Client: The target is a TetR family transcriptional regulator from Alphaproteobacteria.

Target sequence: MNDTKKIRGRGRPRRFNESDAIEAAETLFHERGYDGVGVAELGAAMGIAPPSLYAAFGSKLGLFERALLAYEAQNGGILAEFLNREGPVAEVLPFFLEEAARFYSRPGAPCGCMVLSGTWNSADAEAVALTARLKQAGRDRIRDRIALERPQDAERLADFTVSLMAGLSALARDGVAQERLVAAARAAAPVYA

Starting binder: MKERIEEAMERLEALEPKSKEAENMFDDILRQQQKAAAQGLLTDEEYDEISAKLEALWEKQLN

Backbone model:
């Protein structure tokens, strides 16, 4: 509740809500990727002078990290619930992929996954490293879920699963209709049989 | 440290407004300011003075 942070500048600090700033940054980074959003543009979109943003978040990279973590806290939990359903891998993984397809293309939100797509072809090694850690954590959760039932298949099926998720995210960002993405996800079901 | 940051601001001011190079240099200067402050290399007054100049540059060159 007390996310308001005093910001130094010109002798009269401007207060802003850190959670609101992170949410705004998340939307921009999700829509445009890390490289597609400039510092000046972040300041203008939020109504916060860049020195004040950097005082609060350290850097554009620091703000991006906070936005990624906020995205994962909200959205990773939704997909994790689908992944952690009881039942055989042959039923749970296809269901999970169909729900990911719907999630990446839902109306009223930026398309695709911020983690899978946010640093696509980025020239910024530090930003790439941030998303790489989150991608690896997501892959590990998928691998571990599969390994509970099928330990010898877990690595291969995890790699297949994340590969398809990345493709669904990319196609969602290209504007491919949700029903086509769900159909593509559904086509994967025999892999888990 | 203030002098080095101010020299960097002068170089930024000479770049094409709204260019990618100007955006990158602005980011770098902001990072240098935060790093210098964390290392105790800027007084509160120096920090505030630098911040005011950076806000003015943002409004003039990048916004």
């Amino acid at each position: 509740m007390n996310d308001t942070k005093k910001i130094r500048g010109r002798g009269r600090p401007r207060r802003f809500n850190e959670s609101d700033a992170i949410e705004a940054a998340e939307t921009l980074f999700h829509e445009r990727g890390y490289d597609g959003v400039g510092v000046a543009e972040l300041g203008a979109a939020m109504g916060i002078a860049p020195p004040s943003l950097y005082a609060a978040f350290g850097s554009k990279l620091g703000l991006f990290e906070r936005a990624l973590l906020a995205y994962e806290a909200q959205n990773g939990g939704i997909l994790a619930e689908f992944l952690n359903r009881e039942g055989p891998v042959a039923e749970v993984l296809p269901f999970f992929l169909e729900e990911a397809a719907r999630f990446y293309s839902r109306p009223g939100a930026p398309c695709g996954c911020m983690v899978l797509s946010g640093t696509w072809n980025s020239a910024d090694a530090e930003a790439v490293a941030l998303t790489a850690r989150l991608k690896q954590a997501g892959r590990d959760r998928i691998r571990d879920r599969i390994a509970l039932e099928r330990p010898q298949d877990a690595e291969r099926l995890a790699d297949f699963t994340v590969s398809l998720m990345a493709g669904l995210s990319a196609l969602a960002r290209d504007g491919v209709a949700q029903e086509r993405l769900v159909a593509a996800a559904r086509a994967a079901a025999p892999v888990y049989a | 440290m203030k002098e080095r940051i101010e020299e960097a601001m002068e170089r930024l001011e000479a770049l094409e407004p709204k260019s990618k190079e100007a955006e990158n240099m602005f980011d770098d200067i902001l990072r240098q300011q935060q790093k210098a402050a964390a290392q105790g290399l800027l007084t509160d007054e120096e920090y505030d003075e630098i911040s005011a100049k950076l806000e003015a540059l943002w409004e003039k060159q990048l916004n």

Consultant: All structures and binding changes here are computed from modelled interfaces, not measured.

Client: What does L30V do to the binder?

Consultant: It lowers predicted affinity, so the starting design remains the baseline. Leu30, in the binder's second helix, rests against the target's Pro50, Pro51 and Tyr54. Valine keeps Tyr54 and touches Val39 but loses both prolines. The pose shifts, and binder Glu23 loses its hydrogen bonds to the target backbone. Valine is probably too short for this hydrophobic patch.

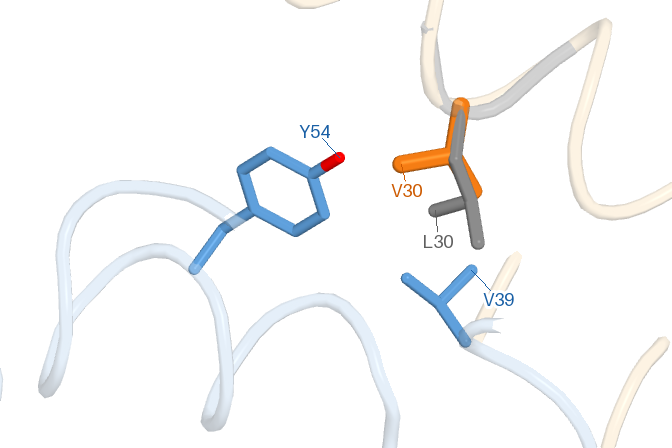
L30V, with the old binder laid onto the new pose, shows the old side chain in gray, the new in orange and target Val39 and Tyr54 in blue. Dashes in these pictures mark polar contacts in a single prediction; the discussion ignores those that don't recur across predictions.

Client: How about E7R, Q39A and N63L together?

Consultant: Predicted affinity is higher, and this mutant becomes the baseline. Binder positions 7 and 39 make no lasting target contact before or after. At the binder's tip, Asn63 only grazes target Ala44, whereas leucine packs against Ala40. Binder Ser51 and Leu54 also gain contact with target Pro51, and binder Gln34 with target Ala55. Extra nonpolar packing may explain the gain, but no single substitution can be credited.

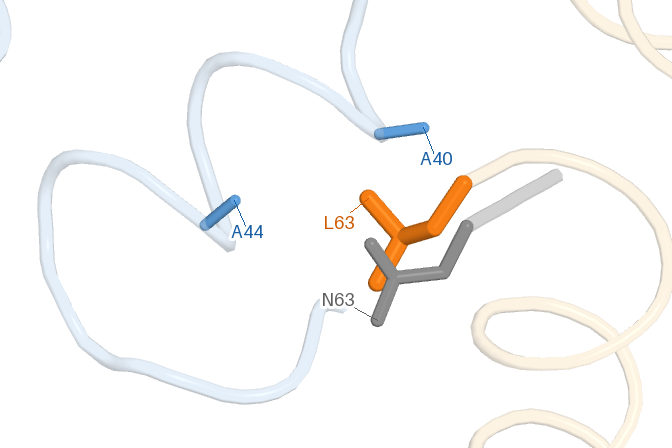
N63L is shown with target Ala40 and Ala44.

Client: What happens with E23G, F26I and L42Y?

Consultant: Predicted affinity is much lower. Binder Glu23 hydrogen-bonds to the backbone of target Val39, while glycine merely brushes Ala40. Isoleucine at 26 keeps target Pro50 but trades Val39 for Ala40, and tyrosine at 42 loses leucine's faint contact with target Arg8. The missing hydrogen bond could matter, as could glycine's tendency to loosen helices, though the effects are not separated.

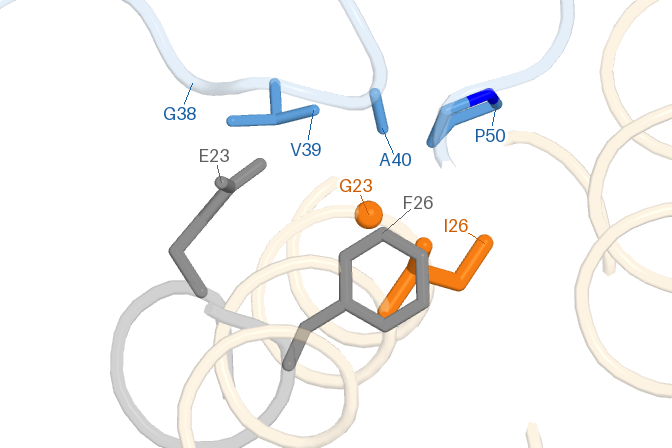
F26I and E23G appear with target Gly38, Val39, Ala40 and Pro50.

Client: And F26W, L30I and Q33M?

Consultant: That mutant has far lower predicted affinity. Tryptophan at 26 moves from target Val39 to Ala40, isoleucine at 30 keeps leucine's partners, and methionine at 33 gives up a light touch on target Pro51. The pose shifts, and binder Asp27 and Arg31 both lose target Tyr54. The altered shapes may seat the second helix less well.

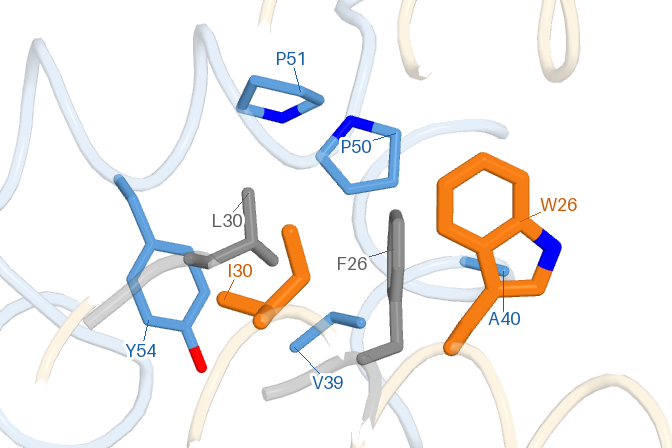
L30I and F26W are drawn with target Val39, Ala40, Pro50, Pro51 and Tyr54.

Client: What about D27M alone?

Consultant: Predicted affinity is far lower, and no reliable binding arrangement emerges. Binder Asp27 lies against target Tyr54 and hydrogen-bonds to it. Methionine is a poor hydrogen-bond acceptor, which suggests that this position needs more than nonpolar contact.

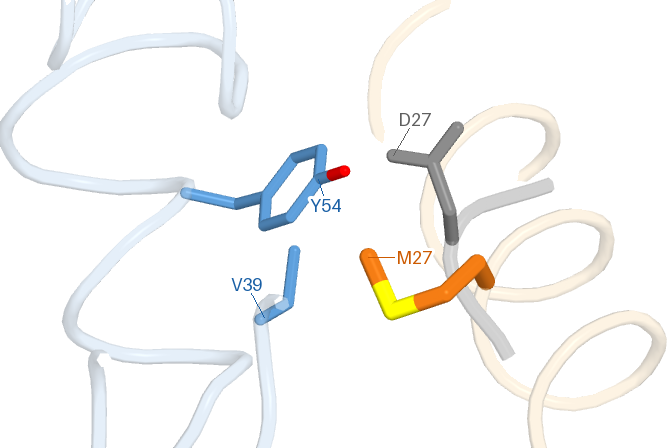
D27M is shown with target Val39 and Tyr54.

Client: And D27E?

Consultant: Predicted affinity is essentially unchanged, so the baseline keeps Asp27. The longer glutamate leaves target Tyr54 and instead packs against Val39, hydrogen-bonding to its backbone. The carboxylate appears to exchange one partner for another at little cost.

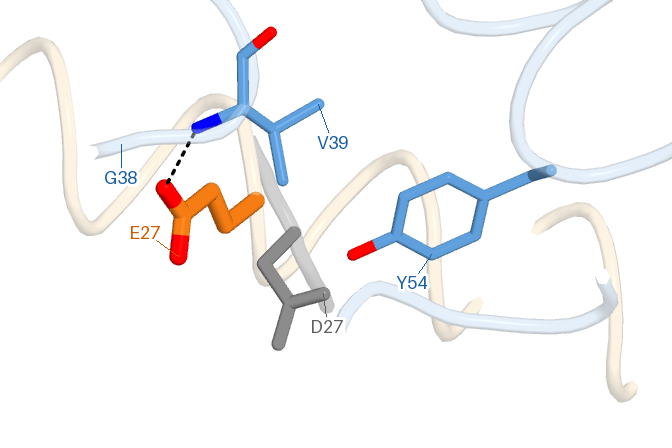
D27E is shown with target Gly38, Val39 and Tyr54.

Client: How does W58Y fare?

Consultant: Its predicted affinity is much lower, with no dependable pose. Trp58, in the binder's third helix, covers target Ala40, Gly43, Ala44, Ala49 and Pro50 and hydrogen-bonds to the Ala40 backbone. These small residues leave room for a broad ring system. Tyrosine presumably cannot reproduce both the indole's coverage and the placement of its NH donor.

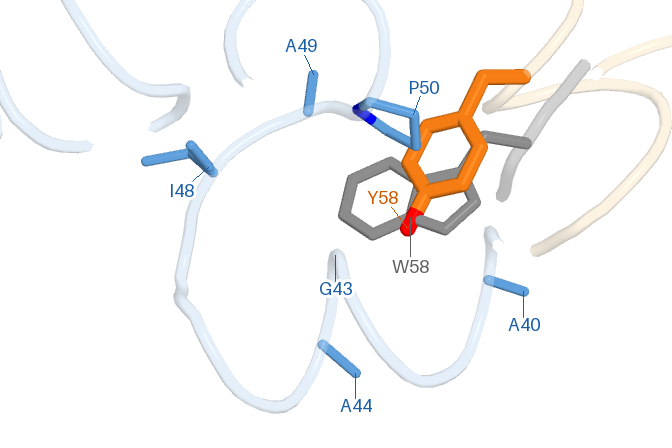
W58Y appears with target Ala40, Gly43, Ala44, Ile48, Ala49 and Pro50.

Client: What do E23W, D48N and W58V do together?

Consultant: They leave predicted affinity far lower and the pose uncertain. All three replace binder residues that hydrogen-bond to the target backbone: Glu23 to Val39, Asp48 to Arg10 and Gly11, and Trp58 to Ala40. Disturbing these anchors together may be too much, but their individual costs are unknown here.

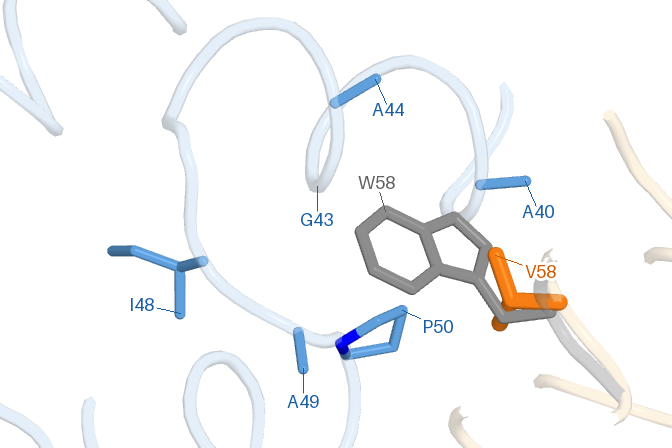
W58V, laid onto the earlier design's pose, is shown with target Ala40, Gly43, Ala44, Ile48, Ala49 and Pro50.

Client: What about L30I, A37Y and Y47L?

Consultant: Predicted affinity is lower. Isoleucine at 30 still meets target Pro50, Pro51 and Tyr54. Binder Tyr47 packs against target Arg8 and binder Ala37 skims it, but neither replacement holds a target contact. The pose shifts, and binder Asp27 loses its hydrogen bond to Tyr54. Both mutants containing Ile30 shift, hinting that its branching fits poorly, although it never appears alone.

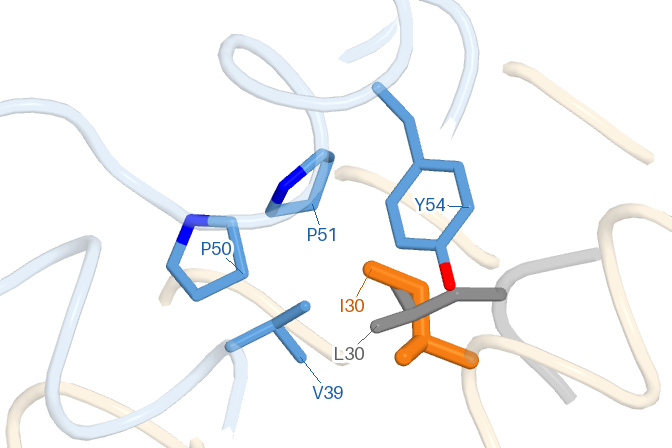
L30I is drawn with target Val39, Pro50, Pro51 and Tyr54.

Client: What does reversing a charge with E23K do?

Consultant: The result is lower predicted affinity. Lysine forms a salt bridge with target Glu41 but gives up glutamate's hydrogen bond to the Val39 backbone. Binder Asp27 takes over that backbone contact and leaves target Tyr54. The new charge pair apparently does not repay the rearrangement.

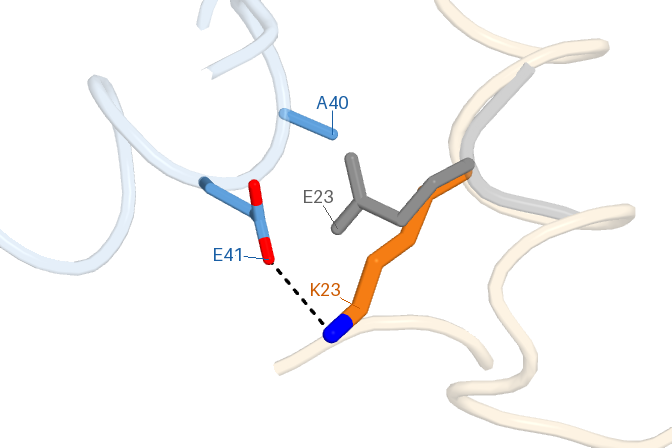
E23K, with the old binder laid onto the new pose, is shown with target Ala40 and Glu41.

Client: And Q32L, D48N and E55D?

Consultant: Predicted affinity is much lower, and the binder has no trustworthy placement. Binder Gln32 has no regular target partner. Binder Asp48, however, lies against target Gly9 and Arg10 and bonds to that loop's backbone, while binder Glu55 forms a salt bridge with target Arg14 and touches Ala49. Neutralizing one acid and shortening the other may weaken the hold on this arginine-rich stretch.

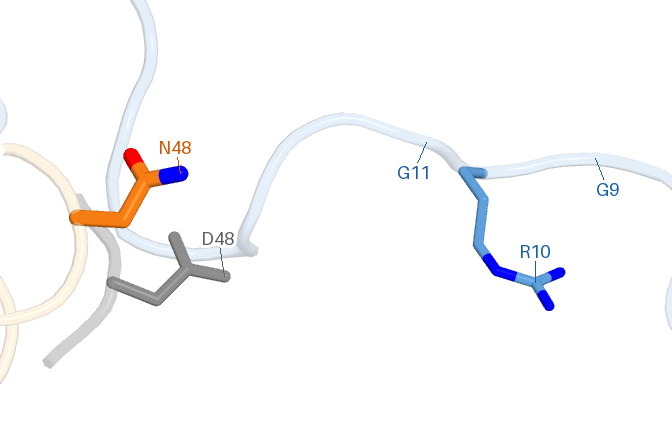
D48N is shown with target Gly9, Arg10 and Gly11.

Client: What happens with W58F?

Consultant: Again predicted affinity is far lower, without a credible pose. Phenylalanine is smaller than tryptophan and has no side-chain donor for the backbone of target Ala40. Together with the tyrosine result, this suggests that aromatic character alone is insufficient.

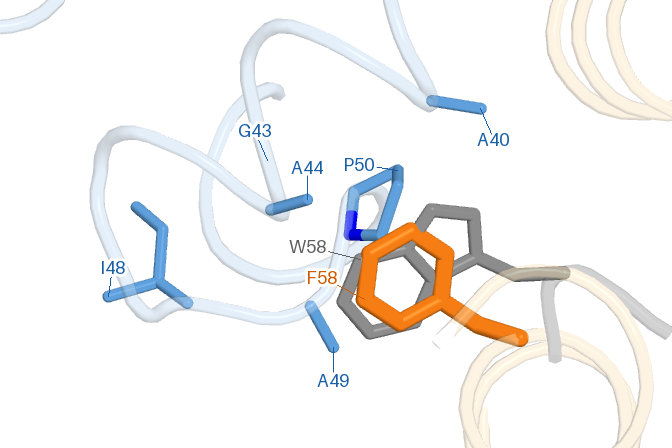
W58F appears with target Ala40, Gly43, Ala44, Ile48, Ala49 and Pro50.

Client: How about S51Y?

Consultant: This mutant's predicted affinity is much lower, and its placement is unresolved. Ser51, in the binder's third helix, sits against the target's Pro51. If that fit is close, a tyrosine ring would crowd it, though without a reliable pose this is only an inference.

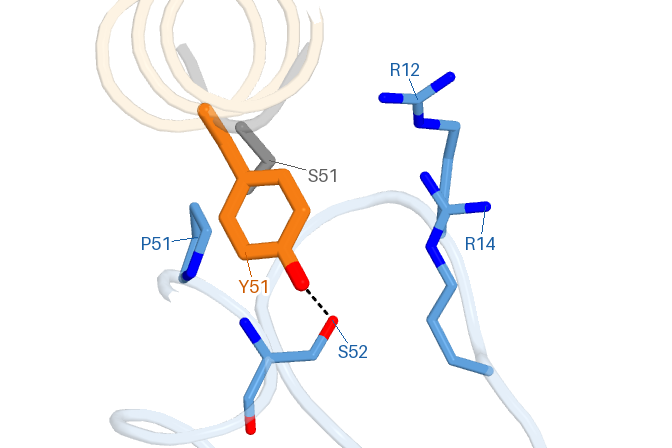
S51Y is drawn with target Arg12, Arg14, Pro51 and Ser52.

Client: What does L62M do?

Consultant: It gives much lower predicted affinity. Binder Leu62 only just reaches target Ala40, whereas methionine packs against it, and binder Glu23 gains a hydrogen bond to that residue's backbone. Meanwhile, binder Arg31 and Gln34 lose target Tyr54 and Ala55, respectively. These mixed changes do not explain so large a drop.

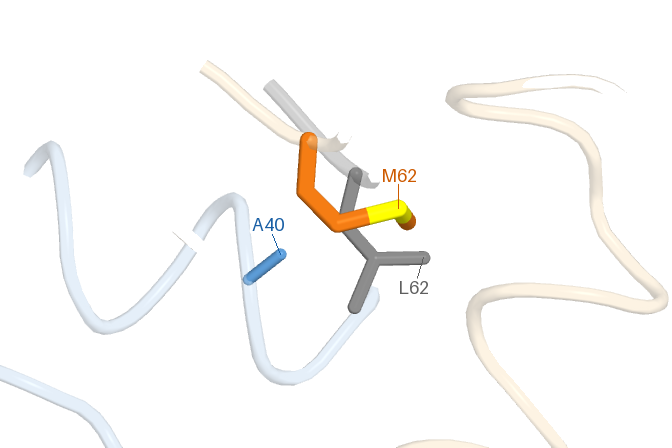
L62M is shown with target Ala40.

Client: And L42Y on its own?

Consultant: Predicted affinity is lower. Leu42, in a binder loop, has only a glancing contact with target Arg8, and tyrosine has no persistent one. That small difference hardly accounts for the result. The substitution may contribute to the earlier loss with E23G and F26I.

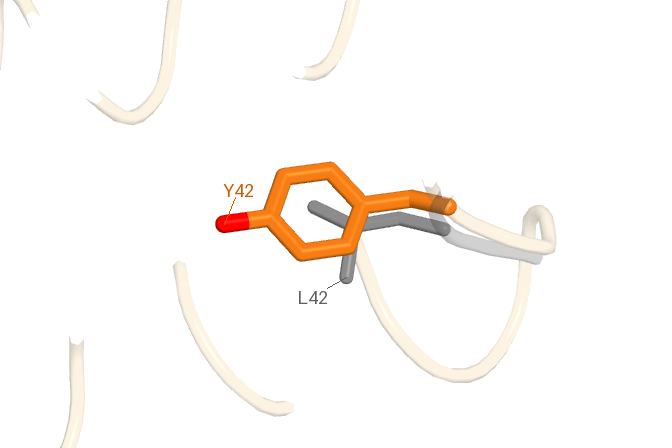
L42Y is shown with no target residue close enough to be drawn.

Client: What about L62F?

Consultant: Predicted affinity is higher, making this mutant the baseline. Phenylalanine packs against target Ala40, which leucine scarcely reaches. Binder Glu23 gains hydrogen bonds to the backbones of target Ala40 and Glu41, although binder Gln34 and Ser51 lose contacts. Methionine also reaches Ala40, so contact alone is not the explanation. The rigid, flat ring may fit that surface better.

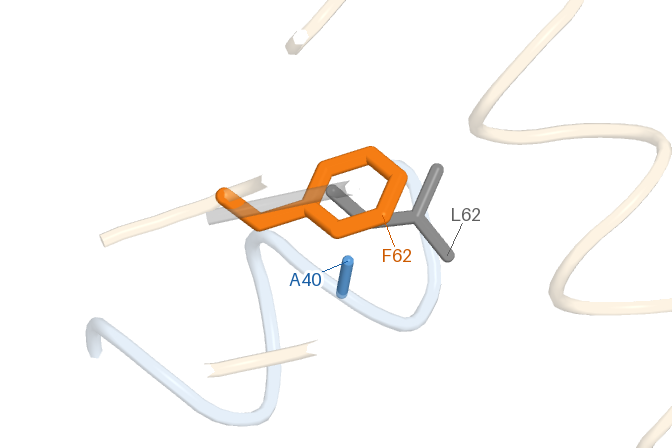
L62F is shown with target Ala40.

Client: How does W58V alone fare on this baseline?

Consultant: It has lower predicted affinity. Valine retains target Ala40 and Pro50 but loses Gly43, Ala44, Ile48, Ala49 and the backbone hydrogen bond. Binder Glu23 also loses its bonds to Ala40 and Glu41. Valine probably underfills the site. The drop is milder than with tyrosine or phenylalanine, but those mutants lack Phe62, so they are not directly comparable.

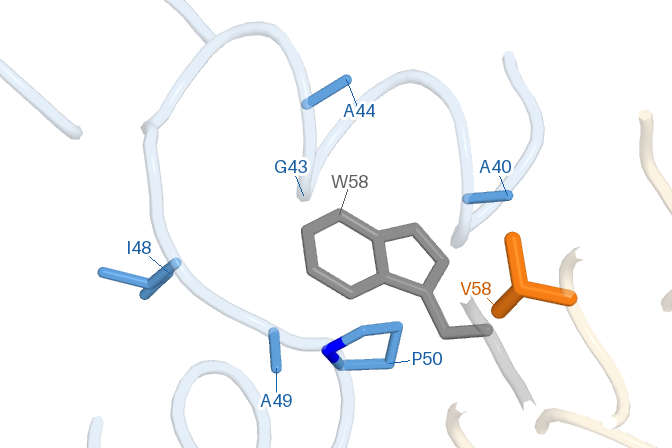
W58V appears with target Ala40, Gly43, Ala44, Ile48, Ala49 and Pro50.

Client: And D27I?

Consultant: Predicted affinity is far lower. Isoleucine touches target Val39 but cannot make aspartate's hydrogen bond to Tyr54. The pose shifts, and binder Glu23 loses its bonds to the Val39 and Ala40 backbone. As with methionine, removing the carboxylate seems to cost the second helix an anchor.

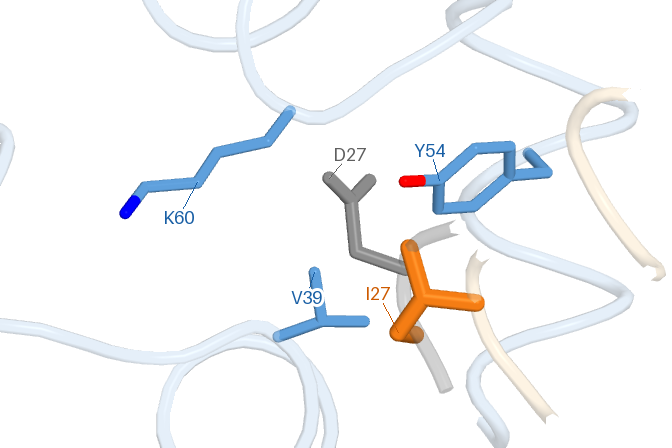
D27I is drawn with target Val39, Tyr54 and Lys60.

Client: Which design is best overall?

Consultant: The one carrying E7R, Q39A, L62F and N63L. Its predicted affinity is much higher than the starting design's, and its interface is modelled with confidence.

Final binder: MKERIERAMERLEALEPKSKEAENMFDDILRQQQKAAAAGLLTDEEYDEISAKLEALWEKQFL

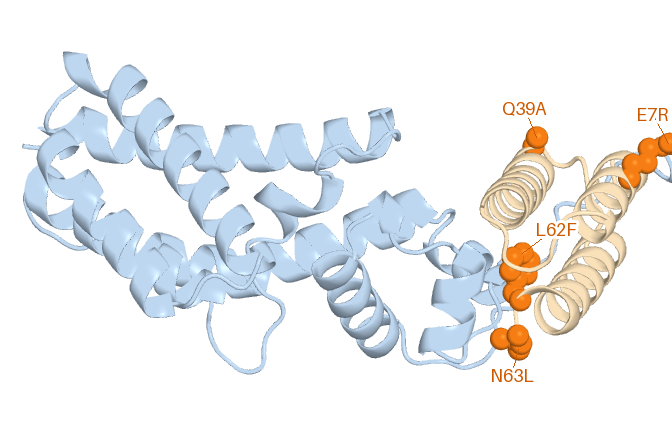
The final complex shows the target in pale blue, the binder in pale orange and the side chains that differ from the start as orange spheres.

Client: What does this target want from a binder?

Consultant: The predictions favor a nonpolar core held by well-placed hydrogen bonds. Binder Trp58 covers the target's small residues from Ala40 to Pro50 and bonds to the Ala40 backbone. Beside it, Phe62 packs against target Ala40 and Leu63 against Ala44, though Leu63's benefit is not isolated. Binder Phe26 and Leu30 cover target Pro50, with the leucine also reaching Val39, Pro51 and Tyr54.

Around that core, the predictions favor acidic binder residues: Glu23 for the target backbone from Val39 to Glu41, Asp27 for target Tyr54, with glutamate a comparable alternative, and probably Glu55 for target Arg14. They argue against smaller side chains at binder position 58, valine at 30, nonpolar residues at 27, lysine at 23, tyrosine at 42 or 51, and methionine at 62.